The target is an NTP transferase domain-containing protein.

Target sequence: MCGGEGSRLGSAGGTEKPLVPVDGVPTVERVRRALAASSVERIHAVVSPHTPETRAWAESADCEVIEGTGEGYVADLNRALDEVGRPALTCAADLPLLSPEAVDWALDRAEGDSLAVCVPVRLKRELGASADASFERDGRQLAPSGLNVVGDGEDRVVVSWDARLAVNVNRPEDLELAQRLVD

Starting binder sequence: MDEYEPVEYEDFSDEQLKVIDKEFDKFLDLKEKGKKEHIFELDFEDDDGNVLSTETFVIYITKKGAIFLARID

Predicted complex (target, then binder):
Amino acid sequence: MCGGEGSRLGSAGGTEKPLVPVDGVPTVERVRRALAASSVERIHAVVSPHTPETRAWAESADCEVIEGTGEGYVADLNRALDEVGRPALTCAADLPLLSPEAVDWALDRAEGDSLAVCVPVRLKRELGASADASFERDGRQLAPSGLNVVGDGEDRVVVSWDARLAVNVNRPEDLELAQRLVD
Amino acid sequence: MDEYEPVEYEDFSDEQLKVIDKEFDKFLDLKEKGKKEHIFELDFEDDDGNVLSTETFVIYITKKGAIFLARID
């Protein structure tokens, strides 16, 4: 749900960002399917009063619904974590190419810590993906993928060169890229 | 790609990441020349800097343009 740029996709007809389809399947449903195929035990969808169609999807999907207040991503995430407990895997709804292998890997590698899976900005640029959020670490420009584990230990960053984690659907070019790379 | 697993996930050290950065530059040069893959080696070390193993990796691009890093067995 880190989608400061999501409004640009929504302007093309009012489609809520999580419901934008990739290969005929809403992006958030693709995320749910990857989670369902992974080792996670329960899937929660944190929904916002600002996205009623996404809430309707969540209520009919094979997942548990957590009501957000719409106060912002961080506030709604923290409230959800209080409800579901730690460790918890969190995933943005804009990762239509998410694989269950990446989910399982992140869960395994966290080892009680909090883990942010990041990709090099140079990878995103080479693919043609947008990189609107980035930071520097050890001389390397990284973008958060939106795949995280929240635990009780240290905050760690790991770097992945997986194209499927490098495509967040924020801009029209990301959607075109996701459509080309799916399957 | 023909024979590779899609991605080999690994928690790389800072030194390994520096190597991968350089090898990615080589991959980009090769890609501009029409190559689809670049094979290189990474050392895995203990805390004292002794090499425990040397593993072979590939950076590759698929027909659809996806770029991956994978370990070759």

Every structure and outcome described here is a model's prediction, and none has been checked by measurement.

Compare the binder carrying L17K and K64R with the reference, the best design so far: which is predicted to bind more tightly? The reference, by a wide margin. Binder Leu17, in the first helix, lies against target Arg140, Val159 and Trp161, while loop residue Lys64 makes a backbone hydrogen bond with target Arg180. The variant cannot be placed reliably on the target, so its contacts are unknown. A lysine may sit poorly between greasy side chains and an arginine, but either mutation could be responsible.

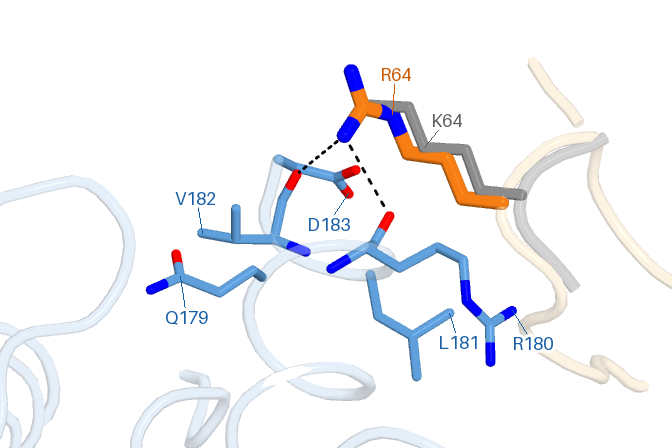
K64R near target Arg180, Leu181 and Asp183, with the old side chain in gray, the new one in orange and target residues in blue. In every panel, a dashed line is a polar contact in that particular model; the discussion ignores those that don't recur across predictions.

Is the E10A, K31L, K64E variant expected to be a tighter or a looser binder than the reference? Much looser. In the binder, Glu10 only grazes target Trp105 and Val159, helix residue Lys31 forms a salt bridge with target Glu126, and Lys64 meets target Arg180. Again, no trustworthy complex emerges. Leucine cannot make the salt bridge, and position 64 reverses its charge, though the trial cannot separate these effects.

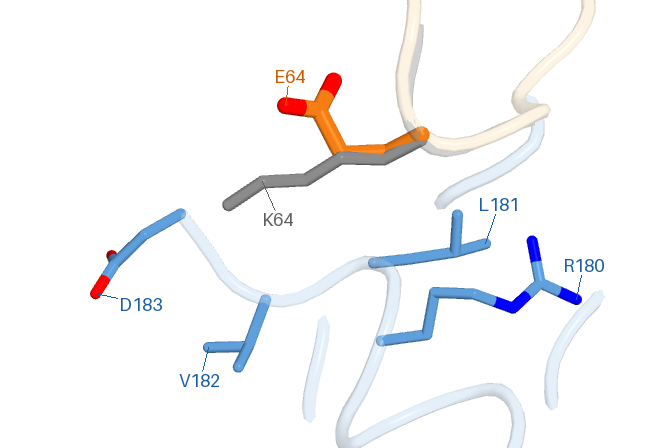
K64E near target Arg180 and Asp183, with the variant laid onto the earlier design's pose.

Is predicted binding lost with L17M and D21F? Yes, it declines. Both sit in the binder's first helix. Met17 keeps leucine's contacts with target Val159 and Trp161 but loses Arg140. Asp21 forms a salt bridge with that same arginine, whereas Phe21 lies against target Pro120, Arg140 and Trp161. The added nonpolar contact apparently fails to repay what is lost around Arg140.

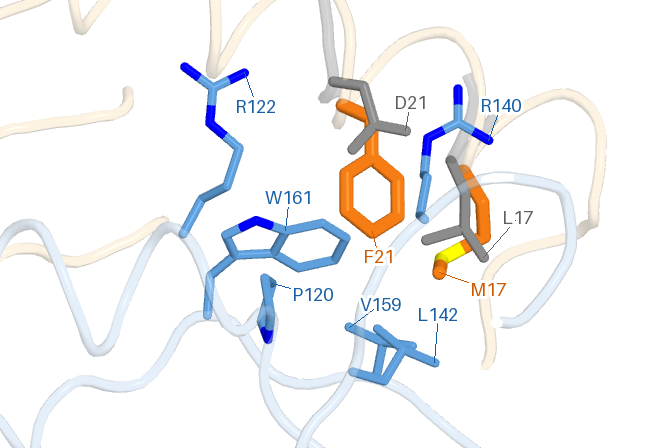
D21F and L17M among target Pro120, Arg140, Val159 and Trp161.

Are D11N and I20V bad news for predicted binding? No, the news is neutral, and the reference stays. Binder Asp11, in a loop, forms salt bridges with target Arg109 and Arg156, and Ile20, in the helix, rests on target Trp161. Neither replacement holds a steady contact, and binder Leu17 slips off Arg140 and Val159. New links may compensate: binder Asp14 pairs with Arg109, Phe12 makes a backbone hydrogen bond with it, and Asp21 hydrogen-bonds to Trp161.

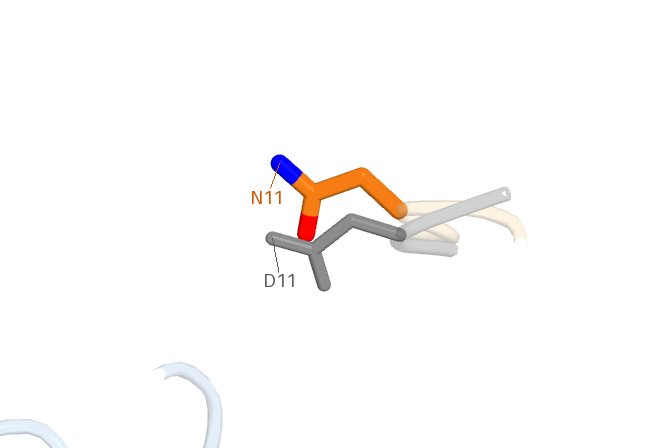
D11N, with the old binder laid onto the new pose and no target residue near enough to draw.

Does the Y9L, L17Q variant hold on to the target more tightly in the model? Seemingly not; its grip loosens. Binder Tyr9, in a loop, spans target Glu101, Ala102, Trp105 and Asp162 and hydrogen-bonds to the last. Leu9 reaches only Trp105, gaining a backbone hydrogen bond there. Gln17 hydrogen-bonds to target Arg140, Trp161 and the backbone of Val159, but no longer packs against the tryptophan. Binder Ile67 also loses its backbone bond to target Ala163. The new polar links seem a poor exchange for the lost packing.

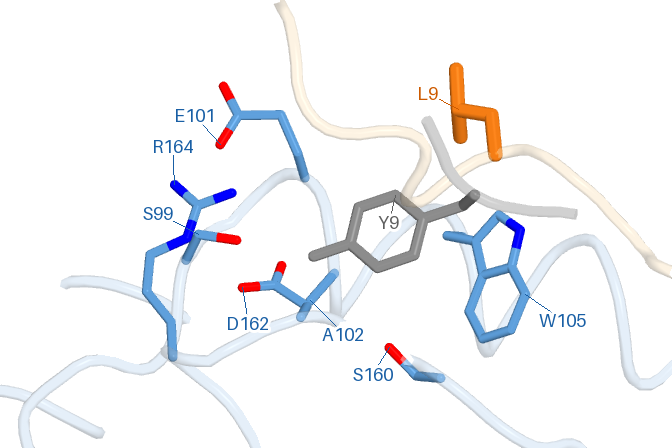
Y9L beside target Glu101, Ala102, Trp105 and Asp162.

Compared with the reference, does the V7F, D11E, I59F version show improved binding in the prediction? Yes, and it becomes the reference. Binder Phe7 touches target Asp162, as valine does. The longer Glu11 keeps the salt bridge to target Arg156, gives up Arg109 and leans on Val158. In the binder's second strand, Ile59 has no steady contact, but Phe59 reaches target Trp161. An extra ring against this tryptophan is a plausible benefit, although the three mutations share the credit.

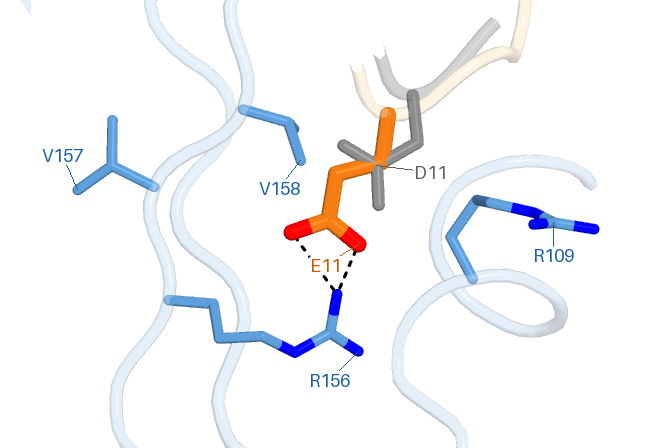
D11E near target Arg109, Arg156 and Val158.

Which is predicted to bind more tightly, the E10T, F68L variant or the reference? The reference, by far. Binder position 10 just brushes target Trp105 with either side chain. Phe68, in the binder's third strand, covers target Asp162, Ala163 and Arg164, and the smaller leucine loses the arginine. A flat aromatic ring suits an arginine's side chain, so F68L is the likelier cause. Binder Phe24 also shifts from target Leu123 toward Glu126.

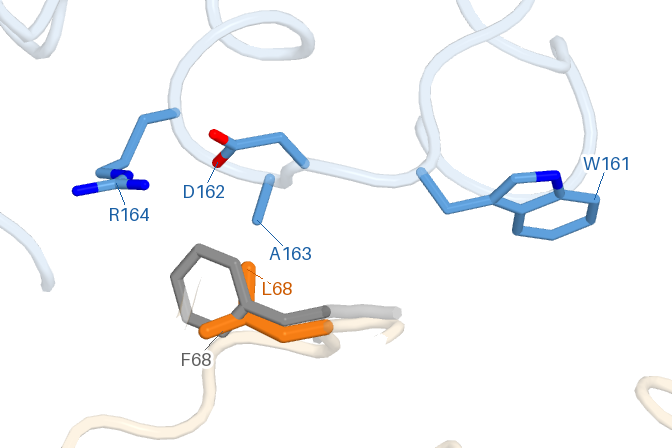
F68L beside target Asp162, Ala163 and Arg164.

With Y9F and A70S, is the binder modelled as tighter or looser? Tighter, and both mutations carry forward. In the current reference, binder Tyr9 contacts target Trp105 but no longer hydrogen-bonds to Asp162. Phe9 packs against both Trp105 and Ala102, and binder Glu11 picks up target Arg109. Position 70, in the third strand, has no steady contact before or after. Dropping the hydroxyl may let the ring settle better against the target's helix, though the serine could contribute indirectly.

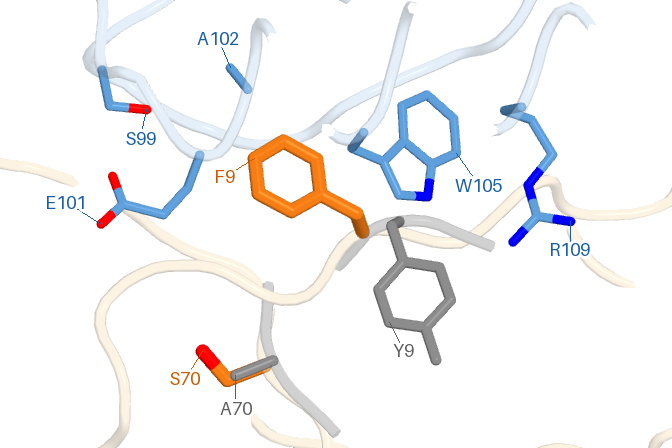
Y9F and A70S, with target Ala102, Trp105 and Arg109.

Do K18N and F68R cost predicted affinity? Yes, it falls. In the binder's helix, Asn18 gains a hydrogen bond to target Arg140, which lysine hardly reaches. Arg68, however, gives up the ring's packing on target Asp162, Ala163 and Arg164 and brings a positive charge close to Arg164. The salt bridge from binder Lys31 to target Glu126 also disappears. Taken with the leucine trial, this suggests that position 68 needs its aromatic ring.

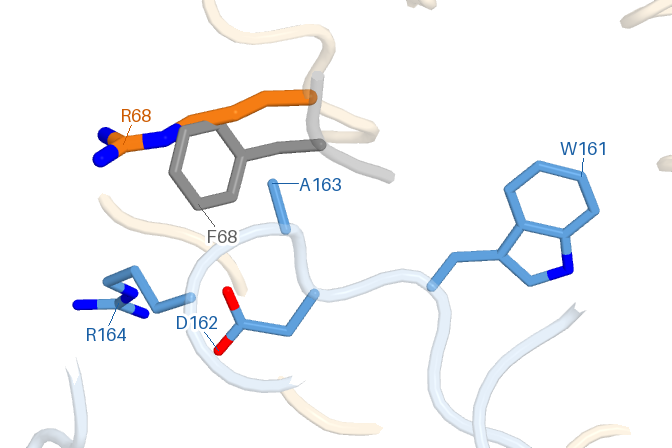
F68R next to target Asp162, Ala163 and Arg164.

Do F7V and E10L spell trouble for binding in the model? Yes, it suffers. Binder Phe7 only skims target Asp162 and Arg164 in this reference, and the restored valine packs against Asp162. Leu10 stays as marginal to target Trp105 and Val159 as glutamate, while binder Glu11 loses touch with target Arg109. These small shifts do not clearly explain the decline.

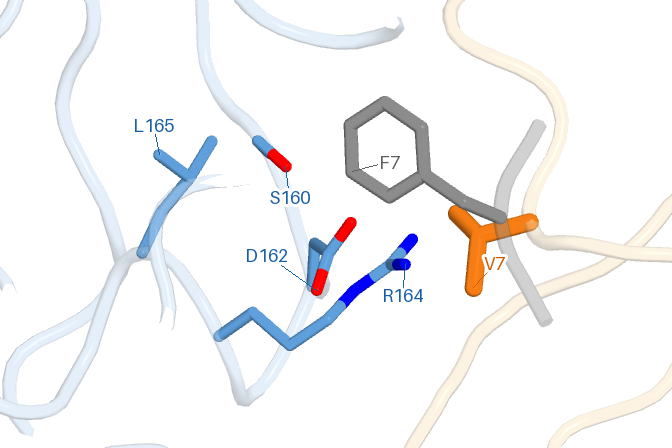
F7V near target Asp162 and Arg164.

Is the I20V, F24Y variant expected to grip the target more firmly? Seemingly not; its grip stays similar, and neither mutation is kept. Both lie in the binder's helix. Val20 still touches target Trp161, as isoleucine does. Tyr24 preserves phenylalanine's packing on target Arg122 and Trp161 but loses Leu123, and binder Phe7 settles against target Arg164. These conservative swaps may each matter little, or they may offset each other.

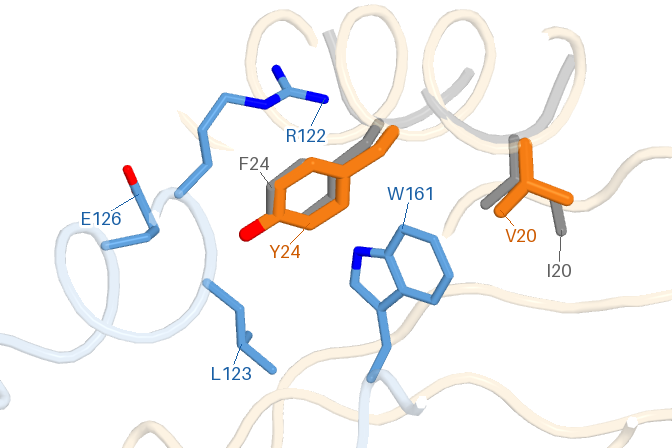
F24Y and I20V with target Arg122, Leu123 and Trp161.

Has computed binding improved in the E10D, F24P version? No, it has declined sharply. Binder Glu10 is peripheral, but Phe24 sits against target Arg122, Leu123 and Trp161, and the variant finds no dependable position on the target. Proline removes the ring and, lacking a backbone amide hydrogen, tends to break a helix. That makes F24P the probable cause, although it is not tested alone.

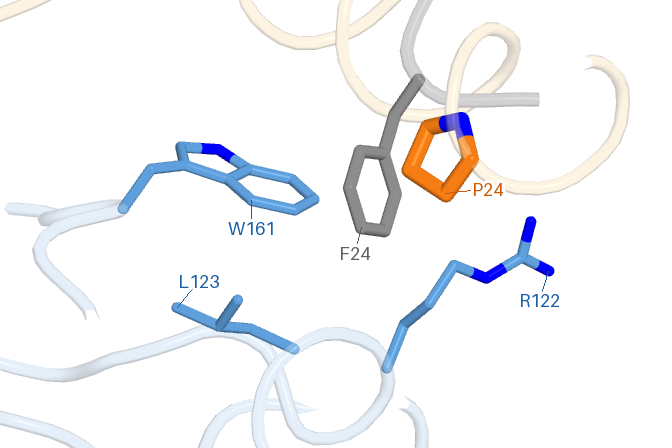
F24P by target Arg122, Leu123 and Trp161.

Between the E11K, K31D variant and the reference, which has the stronger predicted binding? The reference, and the gap is large. Binder Lys11 still touches target Arg109, but it loses Val158 and replaces the salt bridge to Arg156 with like charges side by side. Asp31 makes no steady contact, whereas lysine pairs with target Glu126. Two charge reversals thus remove two salt bridges. Since asparagine at 11 is tolerated earlier, repulsion there may matter more than the missing bridge.

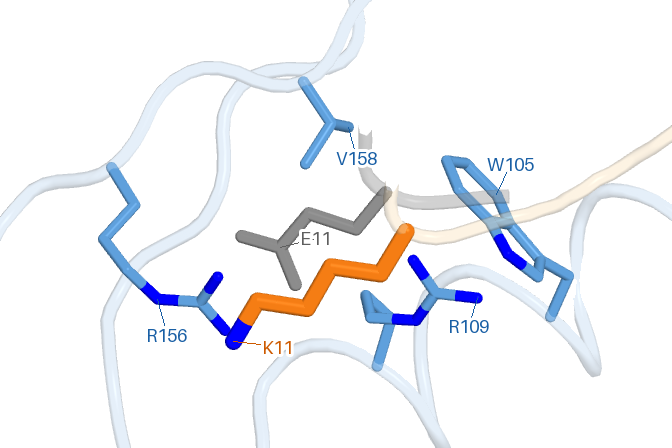
E11K near target Arg109, Arg156 and Val158.

Do M1S and F24Y make for a tighter or a looser binder in the prediction? Tighter, and this variant becomes the reference. The binder's first residue has no steady target contact as methionine or serine. Tyr24 again packs against target Arg122 and Trp161 while letting go of Leu123, so the contacts do not account for the gain. Because F24Y gives no improvement alongside I20V, the safe inference is only that tyrosine fits here.

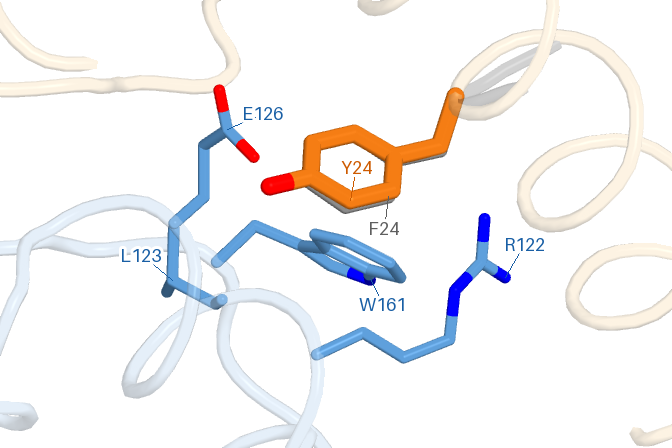
F24Y alongside target Arg122, Leu123, Glu126 and Trp161.

Is predicted binding weakened by I20F and L28R? Yes, severely. Binder Ile20 rests on target Trp161, yet the larger phenylalanine makes only glancing contact. Further along the helix, Arg28 keeps leucine's contact with target Glu126 but puts a positive charge near target Arg122. Repulsion could outweigh any attraction to the glutamate, and the ring may be too bulky for a site that accepts isoleucine or valine.

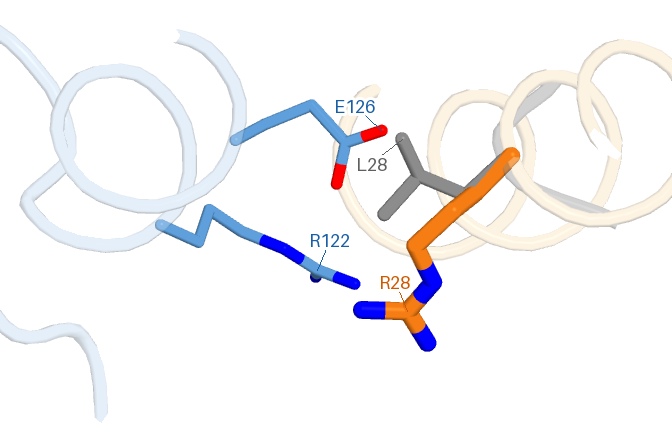
L28R with target Arg122 and Glu126.

Are F9Y and K31R bad news for modelled affinity? Yes, it drops. Binder Tyr9 retains phenylalanine's contacts with target Glu101, Ala102 and Trp105, but trades packing on Asp162 for a hydrogen bond. Arg31 keeps the salt bridge to target Glu126 and loses lysine's packing against it. The result agrees with the earlier gain when Phe9 comes in, hinting that the hydroxyl is no help, though both trials include a second mutation.

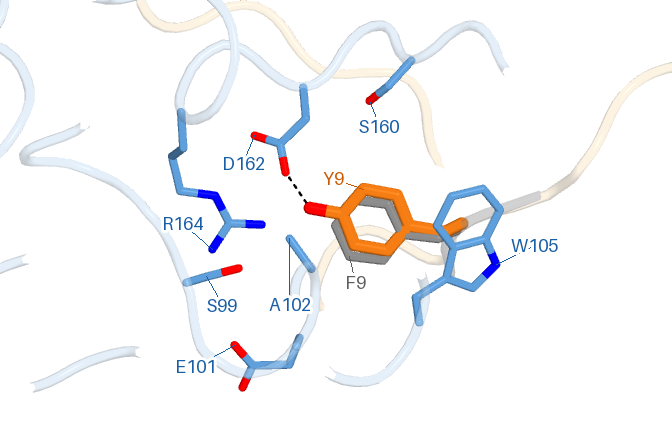
F9Y among target Glu101, Ala102, Trp105 and Asp162.

Does the D2E, I61E variant cling more tightly in the model? Seemingly not; its hold is about the same, so the reference stands. Binder position 2 lies in the opening loop and position 61 in the second strand. Neither makes steady contact with the target before or after, which fits the lack of effect.

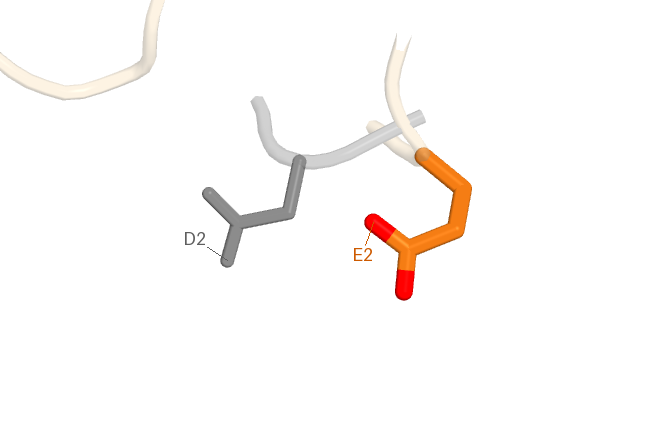
D2E, with no target residue close enough to be shown.

Which design comes out best overall? The one carrying M1S, V7F, Y9F, D11E, F24Y, I59F and A70S. It is predicted to bind far better than the starting binder, with a confidently modelled interface.

Final binder sequence: SDEYEPFEFEEFSDEQLKVIDKEYDKFLDLKEKGKKEHIFELDFEDDDGNVLSTETFVFYITKKGAIFLSRID

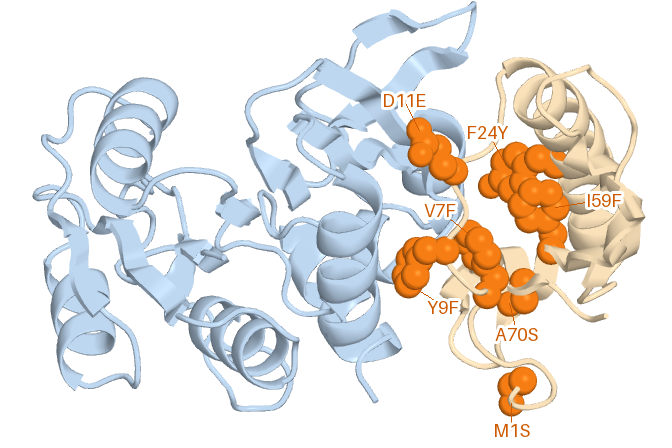
The final complex, with the target in pale blue, the binder in pale orange and side chains that differ from the start as orange spheres.

What does this target want from a binder? The predictions favor a nonpolar cluster around target Trp161, supplied by binder Ile20, Tyr24, Phe59 and Leu69, with Leu17 nearby on target Arg140 and Val159. The binder's third strand anchors this cluster through backbone hydrogen bonds from Ile67 to target Ala163 and from Leu69 to Trp161, while Ile67 also packs against target Leu123 and Leu127. Phenylalanine is favored at binder position 9, against target Ala102 and Trp105, and at 68, against target Arg164.

Around that core, the predictions favor matched charges: binder Glu11 with target Arg156, Asp21 with Arg140, Asp25 with Arg122, Lys31 with Glu126 and Lys64 with Asp183. They disfavor positive side chains at binder positions 11, 17, 28 and 68, all near target arginines, as well as a bulky ring at 20 and proline at 24. Every trial replacing binder Glu10, Leu17, Lys31, Lys64 or Phe68 lowers predicted binding, so these are best left in place. Since mutations always come in groups, each single-position preference remains an inference.